The target is chitooligosaccharide deacetylase from Alphaproteobacteria.

Target sequence: MAEPPSDGASPLTGRVLLVSSAADIVLRPHEVILTFDDGPKPGTTDSIVKTLNAYGVKATFLMVGSMALRHPDIVRSVFLSGNTVGTHTFDHQDLSKLDPDAALDDIQRGEDAVRKALAPIGAEPSPFFRFPYLAQTKVLRADLTLSGRIALGAQLDSDDYFTSTPDRLLRRILKGLDRTGSGIILMHDIHARTAKMLPDLLQELEARGYTVVQLVYRDAPFLGVPLRTATNGTR

Starting nanobody, numbered sequentially along the chain: QVQLVESGGGLVQPRGSLRLSCAASGFTDDIFLMSWYRQAPGKEREMVSTITTVTGSTNYSDSVKGRFTISRDNAKNTVYLHMNSLKPEDTAVYYCNAITFDGDPWGQGTQVTVSS

Computed backbone of the complex, before any changes:
């Protein structure tokens, strides 16, 4: 084991990475960020959150707006469990096939849906966003950056949406991670295979000396002092 | 719905052994993770051991490593905690927990008391 967590929590619990832009997302060797697209979905999202809690780690959930409207209680539960909540359009359209104004409207609709789900607990979605299919245009990327949104890519795409056993999915992720040594892992919290595989992934990450870094948005203060938050992660 | 029933607790002398059982019933194919937790009087509930369902990988808190062993009998849908070299500090109510597709049920708990 490379180093126990600083506060006596799980060895898997990594640092909180406070970012204001995509350029701030810099990982050390053996650091991963867990990300889940397309939720929330009853059962699978719920079990993923409970698994993360059992291992003392936090992840980033990039939610589809229409799903957030159907399951606002799960949106709030994900947030209250200390995870980072961002967005993934309103209805998972390929934005590169829309005219730019329609694409921006869809992104806004997605954010508004997640905001509505979080409003009862006084919370806001983070500006983290991932393009469906990772399909984007140069114009749209620029517009997102100028509006303060942070588009996430992935260093390791799990391909968990293809039919496979949980064990095969696990092995694919671990083999990919052997090559990258760190990075953002793209998964989807709408698949039972992903939820069933996740405990074994976390066990393997711990055994291999990885830590799970939590991505957290920090406003770039204009006049203020940066806030050090006692965020969703353990310190 | 998954239901969990613990058994096997009791009073034991220091350096003694016990085996706890957690029998799962209901939709057990929906179980993703099984765990043992414990709670001593006046303390927070803490993880003791976990066992995964896909590969059967096990994990232990530092306080029990080398003394406790978790195992699983899939035919009986039962998880065991084999406790050896028991210490007074192991005195607690032991709880079984599962993470499932349809919730994360807890058992009722079984008392383990290690006399001094």
């Amino acid at each position: 084991m490379a180093e126990p967590p600083s506060d006596g929590a799980s060895p898997l619990t990594g640092r909180v990475l406070l970012v204001s832009s995509a350029a701030d997302i810099v990982l050390r060797p053996h650091e991963v960020i867990l990300t889940f697209d397309d939720g929330p979905k009853p059962g699978t999202t719920d079990s993923i959150v409970k698994t993360l809690n059992a291992y003392g780690v936090k992840a980033t959930f990039l939610m589809v707006g229409s799903m957030a409207l159907r399951h606002p209680d799960i949106v709030r539960s994900v947030f209250l469990s200390g995870n980072t909540v961002g967005t993934h359009t309103f209805d998972h359209q390929d934005l590169s096939k829309l005219d730019p104004d329609a694409a921006l409207d869809d992104i806004q609709r997605g954010e508004d849906a997640v905001r509505k789900a979080l409003a009862p607990i006084g919370a806001e979605p983070s500006p983290f966003f991932r393009f469906p299919y990772l399909a984007q245009t140069k114009v749209l990327r620029a517009d997102l950056t100028l509006s303060g949104r942070i588009a996430l890519g992935a260093q390791l795409d799990s391909d968990d949406y293809f039919t496979s056993t949980p064990d095969r999915l696990l092995r694919r992720i671990l083999k990919g991670l052997d090559r990258t040594g760190s990075g953002i892992i793209l998964m989807h919290d709408i698949h039972a295979r992903t939820a069933k595989m996740l405990p074994d992934l976390l066990q393997e990450l711990e055994a291999r000396g990885y830590t799970v870094v939590q991505l957290v948005y920090r406003d770039a203060p204009f006049l203020g002092v940066p806030l050090r938050t006692a965020t969703n992660g353990t310190r | 719905q998954v239901q969990l029933v613990e058994s096997g607790g009791g009073l034991v002398q220091p350096r003694g052994s016990l085996r706890l059982s957690c029998a799962a019933s209901g939709f057990t194919d929906d179980i993703f993770l099984m765990s043992w937790y414990r709670q001593a009087p006046g303390k927070e509930r803490e993880m003791v051991s976990t066992i995964t369902t896909v590969t059967g990988s096990t994990n232990y808190s530092d306080s029990v490593k080398g003394r406790f062993t978790i195992s699983r009998d899939n035919a009986k849908n039962t998880v065991y905690l084999h406790m050896n070299s028991l210490k007074p500090e192991d005195t607690a109510v032991y709880y079984c927990n599962a993470i499932t597709f349809d919730g994360d049920p807890w058992g009722q708990g079984t008392q383990v008391t290690v006399s001094s």

All structures and binding outcomes described here were estimated by computation, and none has been measured.

Relative to the starting design, Phe101→Leu made the predicted interaction with the target much weaker. Phe101, in the binder's CDR3, had rested against the target's Gly43 and Thr44, where a loop meets a helix. Leucine is also hydrophobic, but it replaces a flat ring with a branched side chain. The mutant could not be placed reliably on the target, so there were no new contacts to explain the loss. Phenylalanine stayed.

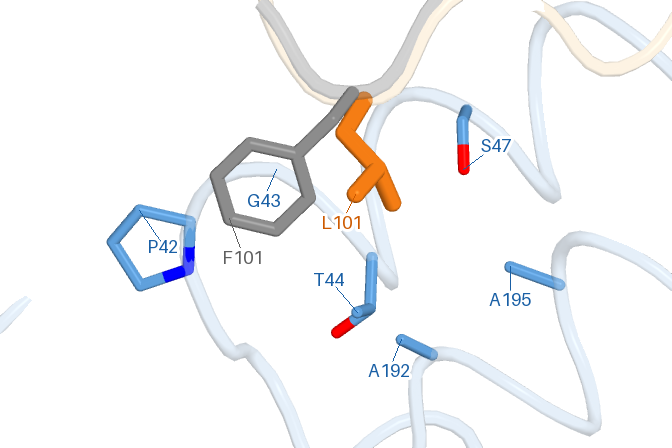
Phe101→Leu laid onto the earlier design's pose, with the old side chain in gray, the new one in orange and target residues, including Gly43, Thr44 and Ser47, in blue. These views use one predicted model apiece and draw its polar contacts as dashes; the description keeps to bonds found in a majority of the models.

Introduced into the binder, Phe101→Ser gave an improved predicted affinity. Where the ring had leaned on the target's Gly43 and Thr44, the small serine only grazed Gly43. Less contact thus went with a better result, which suggests that the ring had contributed little. Glycine and threonine offer no deep hydrophobic pocket, and a hydroxyl group that is comfortable in water may suit such a surface better. This mutant became the best design so far.

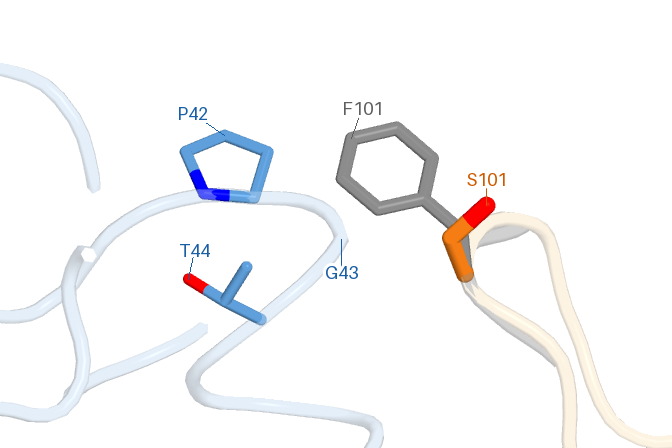
Phe101→Ser beside the target's Pro42, Gly43 and Thr44.

In the models, Thr58→Tyr seemed to hurt binding. Thr58, in the binder's CDR2, had formed a hydrogen bond to the target's Gln203 through its backbone, whereas tyrosine made only slight contact with that residue. A backbone bond can still depend on the side chain: threonine branches close to the main chain and favors an extended conformation, which may have kept the bond aligned. The swap was dropped.

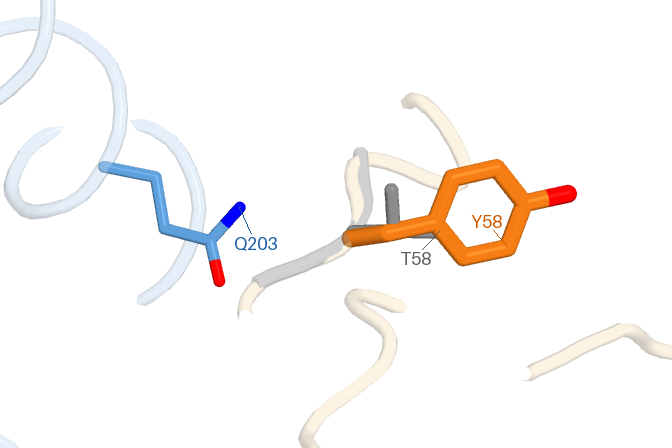
Thr58→Tyr with the target's Gln203.

Compared with the best design so far, Asp29→Ile greatly weakened the predicted interaction. The backbone of Asp29, in the binder's CDR1, had been hydrogen bonded to the target's Lys196, but isoleucine kept no consistent contact with the target. The binder's Val54 gained a contact with the target's Asp200, which evidently did not compensate. Aspartate may have helped shape the loop, or its negative charge may have been welcome near the lysine, and isoleucine would be a poor substitute in either role. Asp29 was kept.

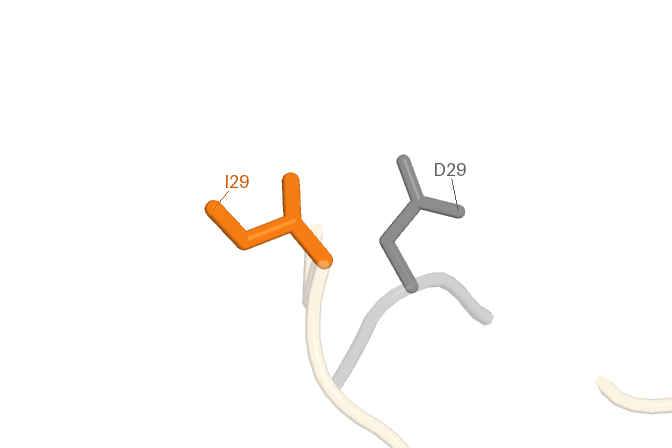
Asp29→Ile, with no target residue near enough to be drawn.

With Phe32→Asn, the computed affinity improved. Phe32, also in CDR1, had lain against the target's Ser47, Ala195 and Lys196 without forming hydrogen bonds. Asparagine bonded to both Ser47 and Lys196 while staying in close contact with the lysine, and the backbone of the binder's neighboring Ile31 gained a hydrogen bond to Lys196 as well. An amide can both donate and accept hydrogen bonds, so it probably satisfied polar groups that the ring had merely covered. The swap joined Ser101 in the best design so far.

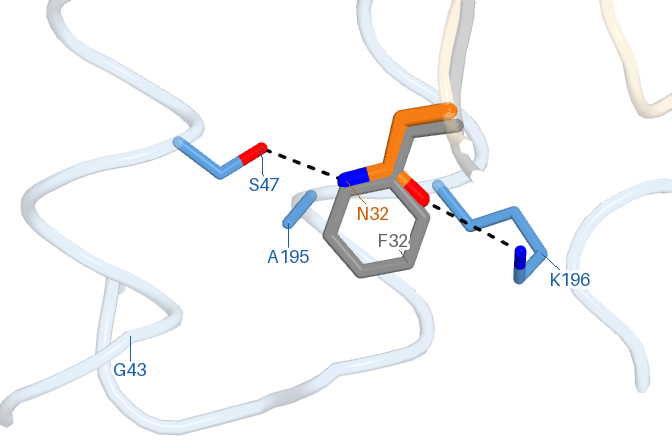
Phe32→Asn among the target's Gly43, Ser47, Ala195 and Lys196.

Ser101→Asn appeared to help binding in the predictions. In the best design so far, the serine brushed the target's Gly43 and Ser47. The longer asparagine also reached Thr44, Ala192 and Ala195, although all these contacts remained light, and the binder's Asn32 settled against the target's Ala195. A plausible reading is that asparagine kept the polarity that distinguished serine from phenylalanine and leucine while filling a little more of the space. This mutant, with asparagine at both 32 and 101, was carried forward.

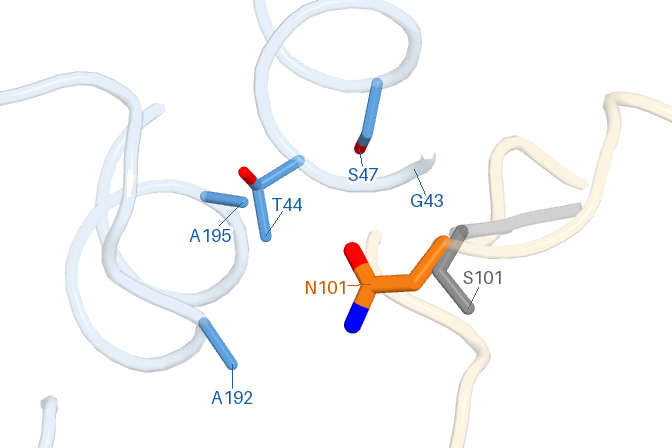
Ser101→Asn near the target's Gly43, Thr44, Ser47, Ala192 and Ala195.

Set against that design, Ser57→Asp made the modelled interaction far weaker. Ser57, in the binder's CDR2, had sat against the target's Gln203 and formed a hydrogen bond with it. No trustworthy binding arrangement emerged for the mutant, so the cause could only be inferred. The target's Asp200 and Glu204 lie nearby on the same helix, and an added carboxylate would probably be repelled where a neutral hydroxyl was not. Serine remained.

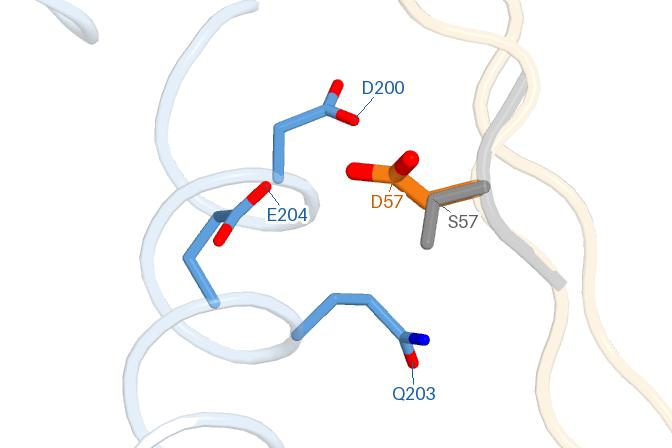
Ser57→Asp laid onto the earlier design's pose, near the target's Asp200, Gln203 and Glu204.

Placed in the binder, Asn32→Asp left the predicted affinity severely compromised. Asn32 had been hydrogen bonded to the target's Ser47 and Lys196 and had nestled against Ala195 and Lys196, whereas the mutant's position on the target was too uncertain to read. Aspartate has nearly the same shape as asparagine, and a neighboring lysine might seem to invite it. However, its side chain cannot donate a hydrogen bond, and its charge is costly to take out of water. Either difference could have mattered, and Asn32 was retained.

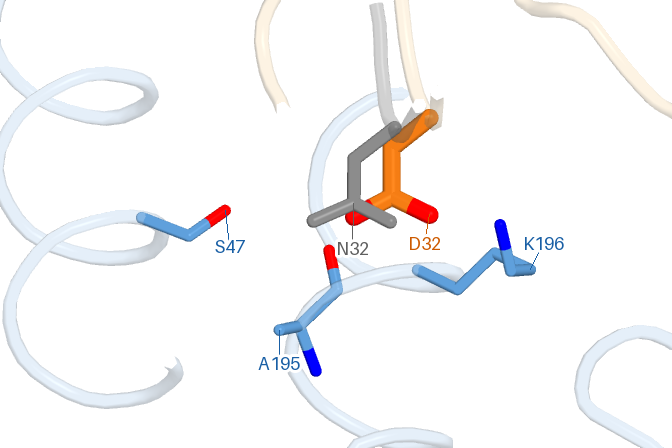
Asn32→Asp laid onto the earlier design's pose, with the target's Ser47, Ala195 and Lys196.

Thr100→His looked harmful to predicted binding. Thr100, in the binder's CDR3, had only skimmed the target's Gly43 and Ser47, and histidine kept just the faint contact with Ser47. The more telling change came elsewhere, as the binder's Asn32 lost its hydrogen bond to the target's Lys196. The bulkier ring may have disturbed the way CDR3 sat beside CDR1, which would explain how a residue with so little direct contact could matter. The swap was not kept.

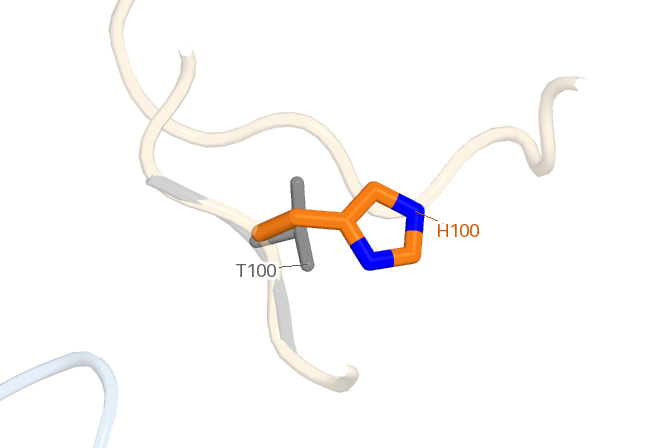
Thr100→His, with no target residue within drawing range.

Relative to the best design so far, Asn32→Leu made the computed interaction much weaker. Leucine is close to asparagine in size, but its side chain could not replace the hydrogen bonds to the target's Ser47 and Lys196, and it found no stable contact of its own. The binder shifted on the target, losing the backbone hydrogen bonds from its Asp29 and Ile31 to Lys196 and from its Thr58 to Gln203. Losses that reached as far as CDR2 suggested that Asn32 helped anchor the whole arrangement. Asparagine stayed in place.

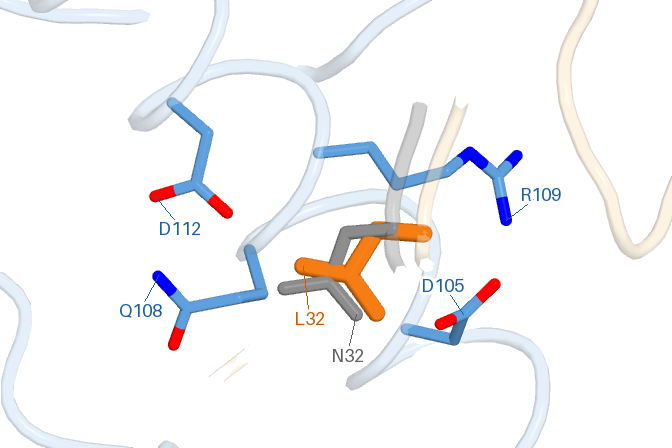
Asn32→Leu, with the earlier binder laid onto the new pose, near the target's Asp105, Gln108, Arg109 and Asp112.

Built into the binder, Val54→Tyr gave a sharply reduced predicted affinity. Val54, in CDR2, had fitted against the target's Pro166, Asp167 and Lys196, with a backbone hydrogen bond to Asp200. Tyrosine preserved that bond and the contacts with Pro166 and Lys196 but lost Asp167, and the binder's Asn32 came away from the target's Ala195. These modest changes did not fully account for so large a drop, though the ring may have been too big for a niche that suited valine. The mutant was set aside.

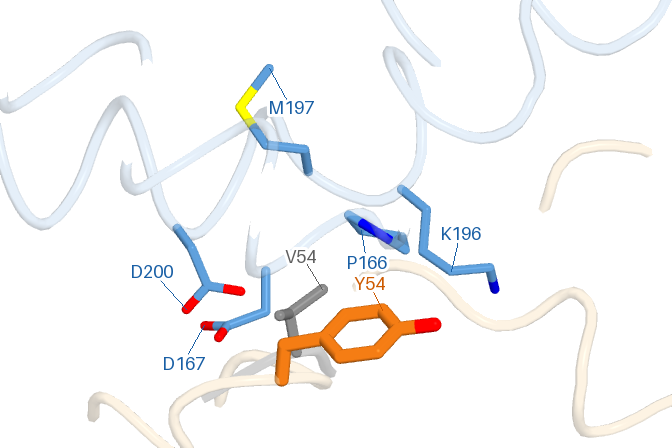
Val54→Tyr among the target's Pro166, Asp167, Lys196, Met197 and Asp200.

Thr53→Ser seemed about neutral for predicted binding. At this CDR2 position, threonine and serine alike made only glancing contact with the target's Lys196 and Asp200. The swap removed a methyl group and preserved the hydroxyl, and the methyl had apparently been doing little at the interface. With no clear gain, the best design so far kept Thr53.

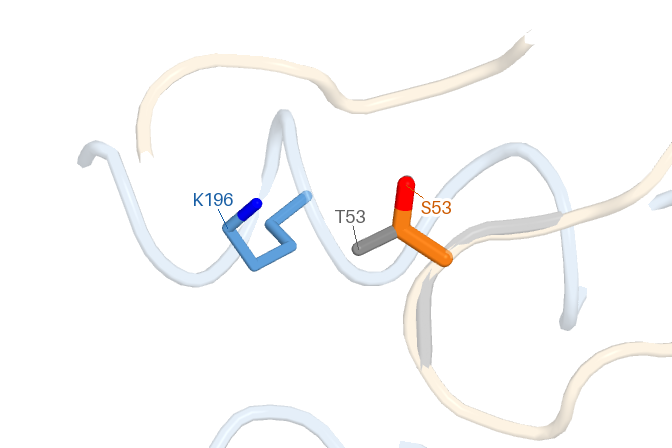
Thr53→Ser beside the target's Lys196.

Compared with the best design so far, Asn32→Phe greatly weakened the modelled interaction. This swap restored the starting residue, now in a binder carrying Asn101. The ring again lay against the target's Ser47, Ala195 and Lys196, but asparagine's hydrogen bonds to Ser47 and Lys196 disappeared, as did the backbone bond from the binder's Ile31 to Lys196. Together with the aspartate and leucine mutants, this suggested that the site rewarded a neutral hydrogen bonding group more than bulk, charge or size matching. Asn32 was kept.

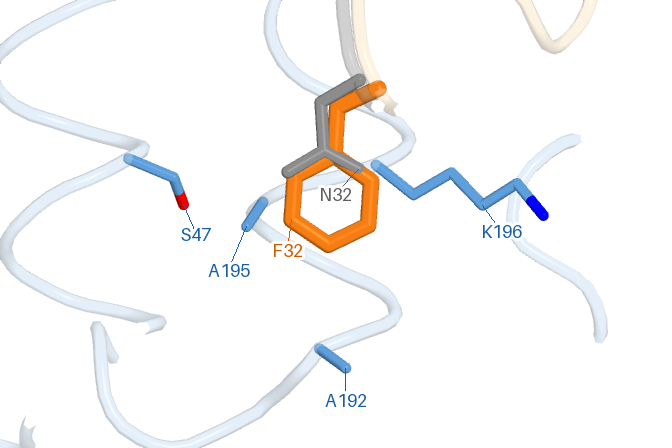
Asn32→Phe with the target's Ser47, Ala192, Ala195 and Lys196.

Introduced into the binder, Thr52→Val left the expected affinity badly compromised. Thr52, in CDR2, had been tucked against the target's Pro199, Asp200 and Gln203 and hydrogen bonded to Asp200. Valine has almost the same shape, with a methyl group in place of the hydroxyl. The mutant yielded no dependable model of the complex, but the likely problem was that a nonpolar group now faced a carboxylate that had lost its partner. Threonine was retained.

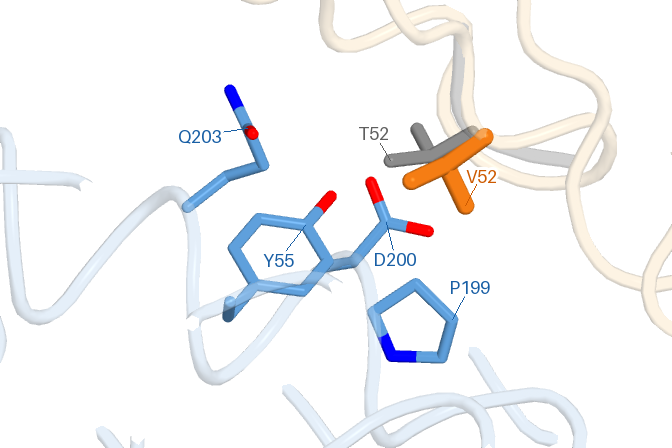
Thr52→Val laid onto the earlier design's pose, near the target's Tyr55, Pro199, Asp200 and Gln203.

The best design overall differed from the start by Phe32→Asn and Phe101→Asn, the latter reached by way of serine. It was predicted to bind far better than the starting nanobody, and its interface was modelled with confidence.

Final sequence: QVQLVESGGGLVQPRGSLRLSCAASGFTDDINLMSWYRQAPGKEREMVSTITTVTGSTNYSDSVKGRFTISRDNAKNTVYLHMNSLKPEDTAVYYCNAITNDGDPWGQGTQVTVSS

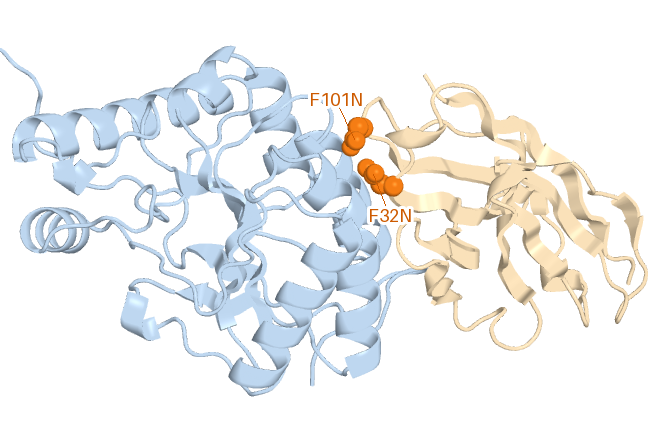
The whole final complex, with the target in pale blue, the binder in pale orange and the side chains that differ from the start as orange spheres.

Taken together, the predictions favored a binder that met this largely helical surface with compact side chains and well placed hydrogen bonds. Around the target's Ser47, Ala195 and Lys196, they favored the neutral amide of asparagine at binder position 32, supported by backbone bonds to Lys196 from the binder's Asp29 and Ile31. At binder position 101 they preferred a small polar residue, with asparagine the best of those tried, even though its contacts were light.

Along the target's Asp200 and Gln203, the predictions favored keeping the binder's hydroxyl-bearing Thr52, Ser57 and Thr58, with a compact valine at position 54, while position 53 accepted either threonine or serine. Other modelled contacts were never tested by a swap. The binder's Thr55 bonded to the target's Asp200, and its Asn59 lay against Gln203. Its Leu33 supplied hydrophobic contact with the target's Tyr55 and Pro199, its Ile99 rested against Ser47 and Lys50, and its Asp104 formed a salt bridge with Lys50.

The changes to avoid, as far as the predictions went, were hydrophobic residues at binder positions 29, 32, 52 and 101, aspartate at 32 or 57, and bulky rings at 54, 58 or 100.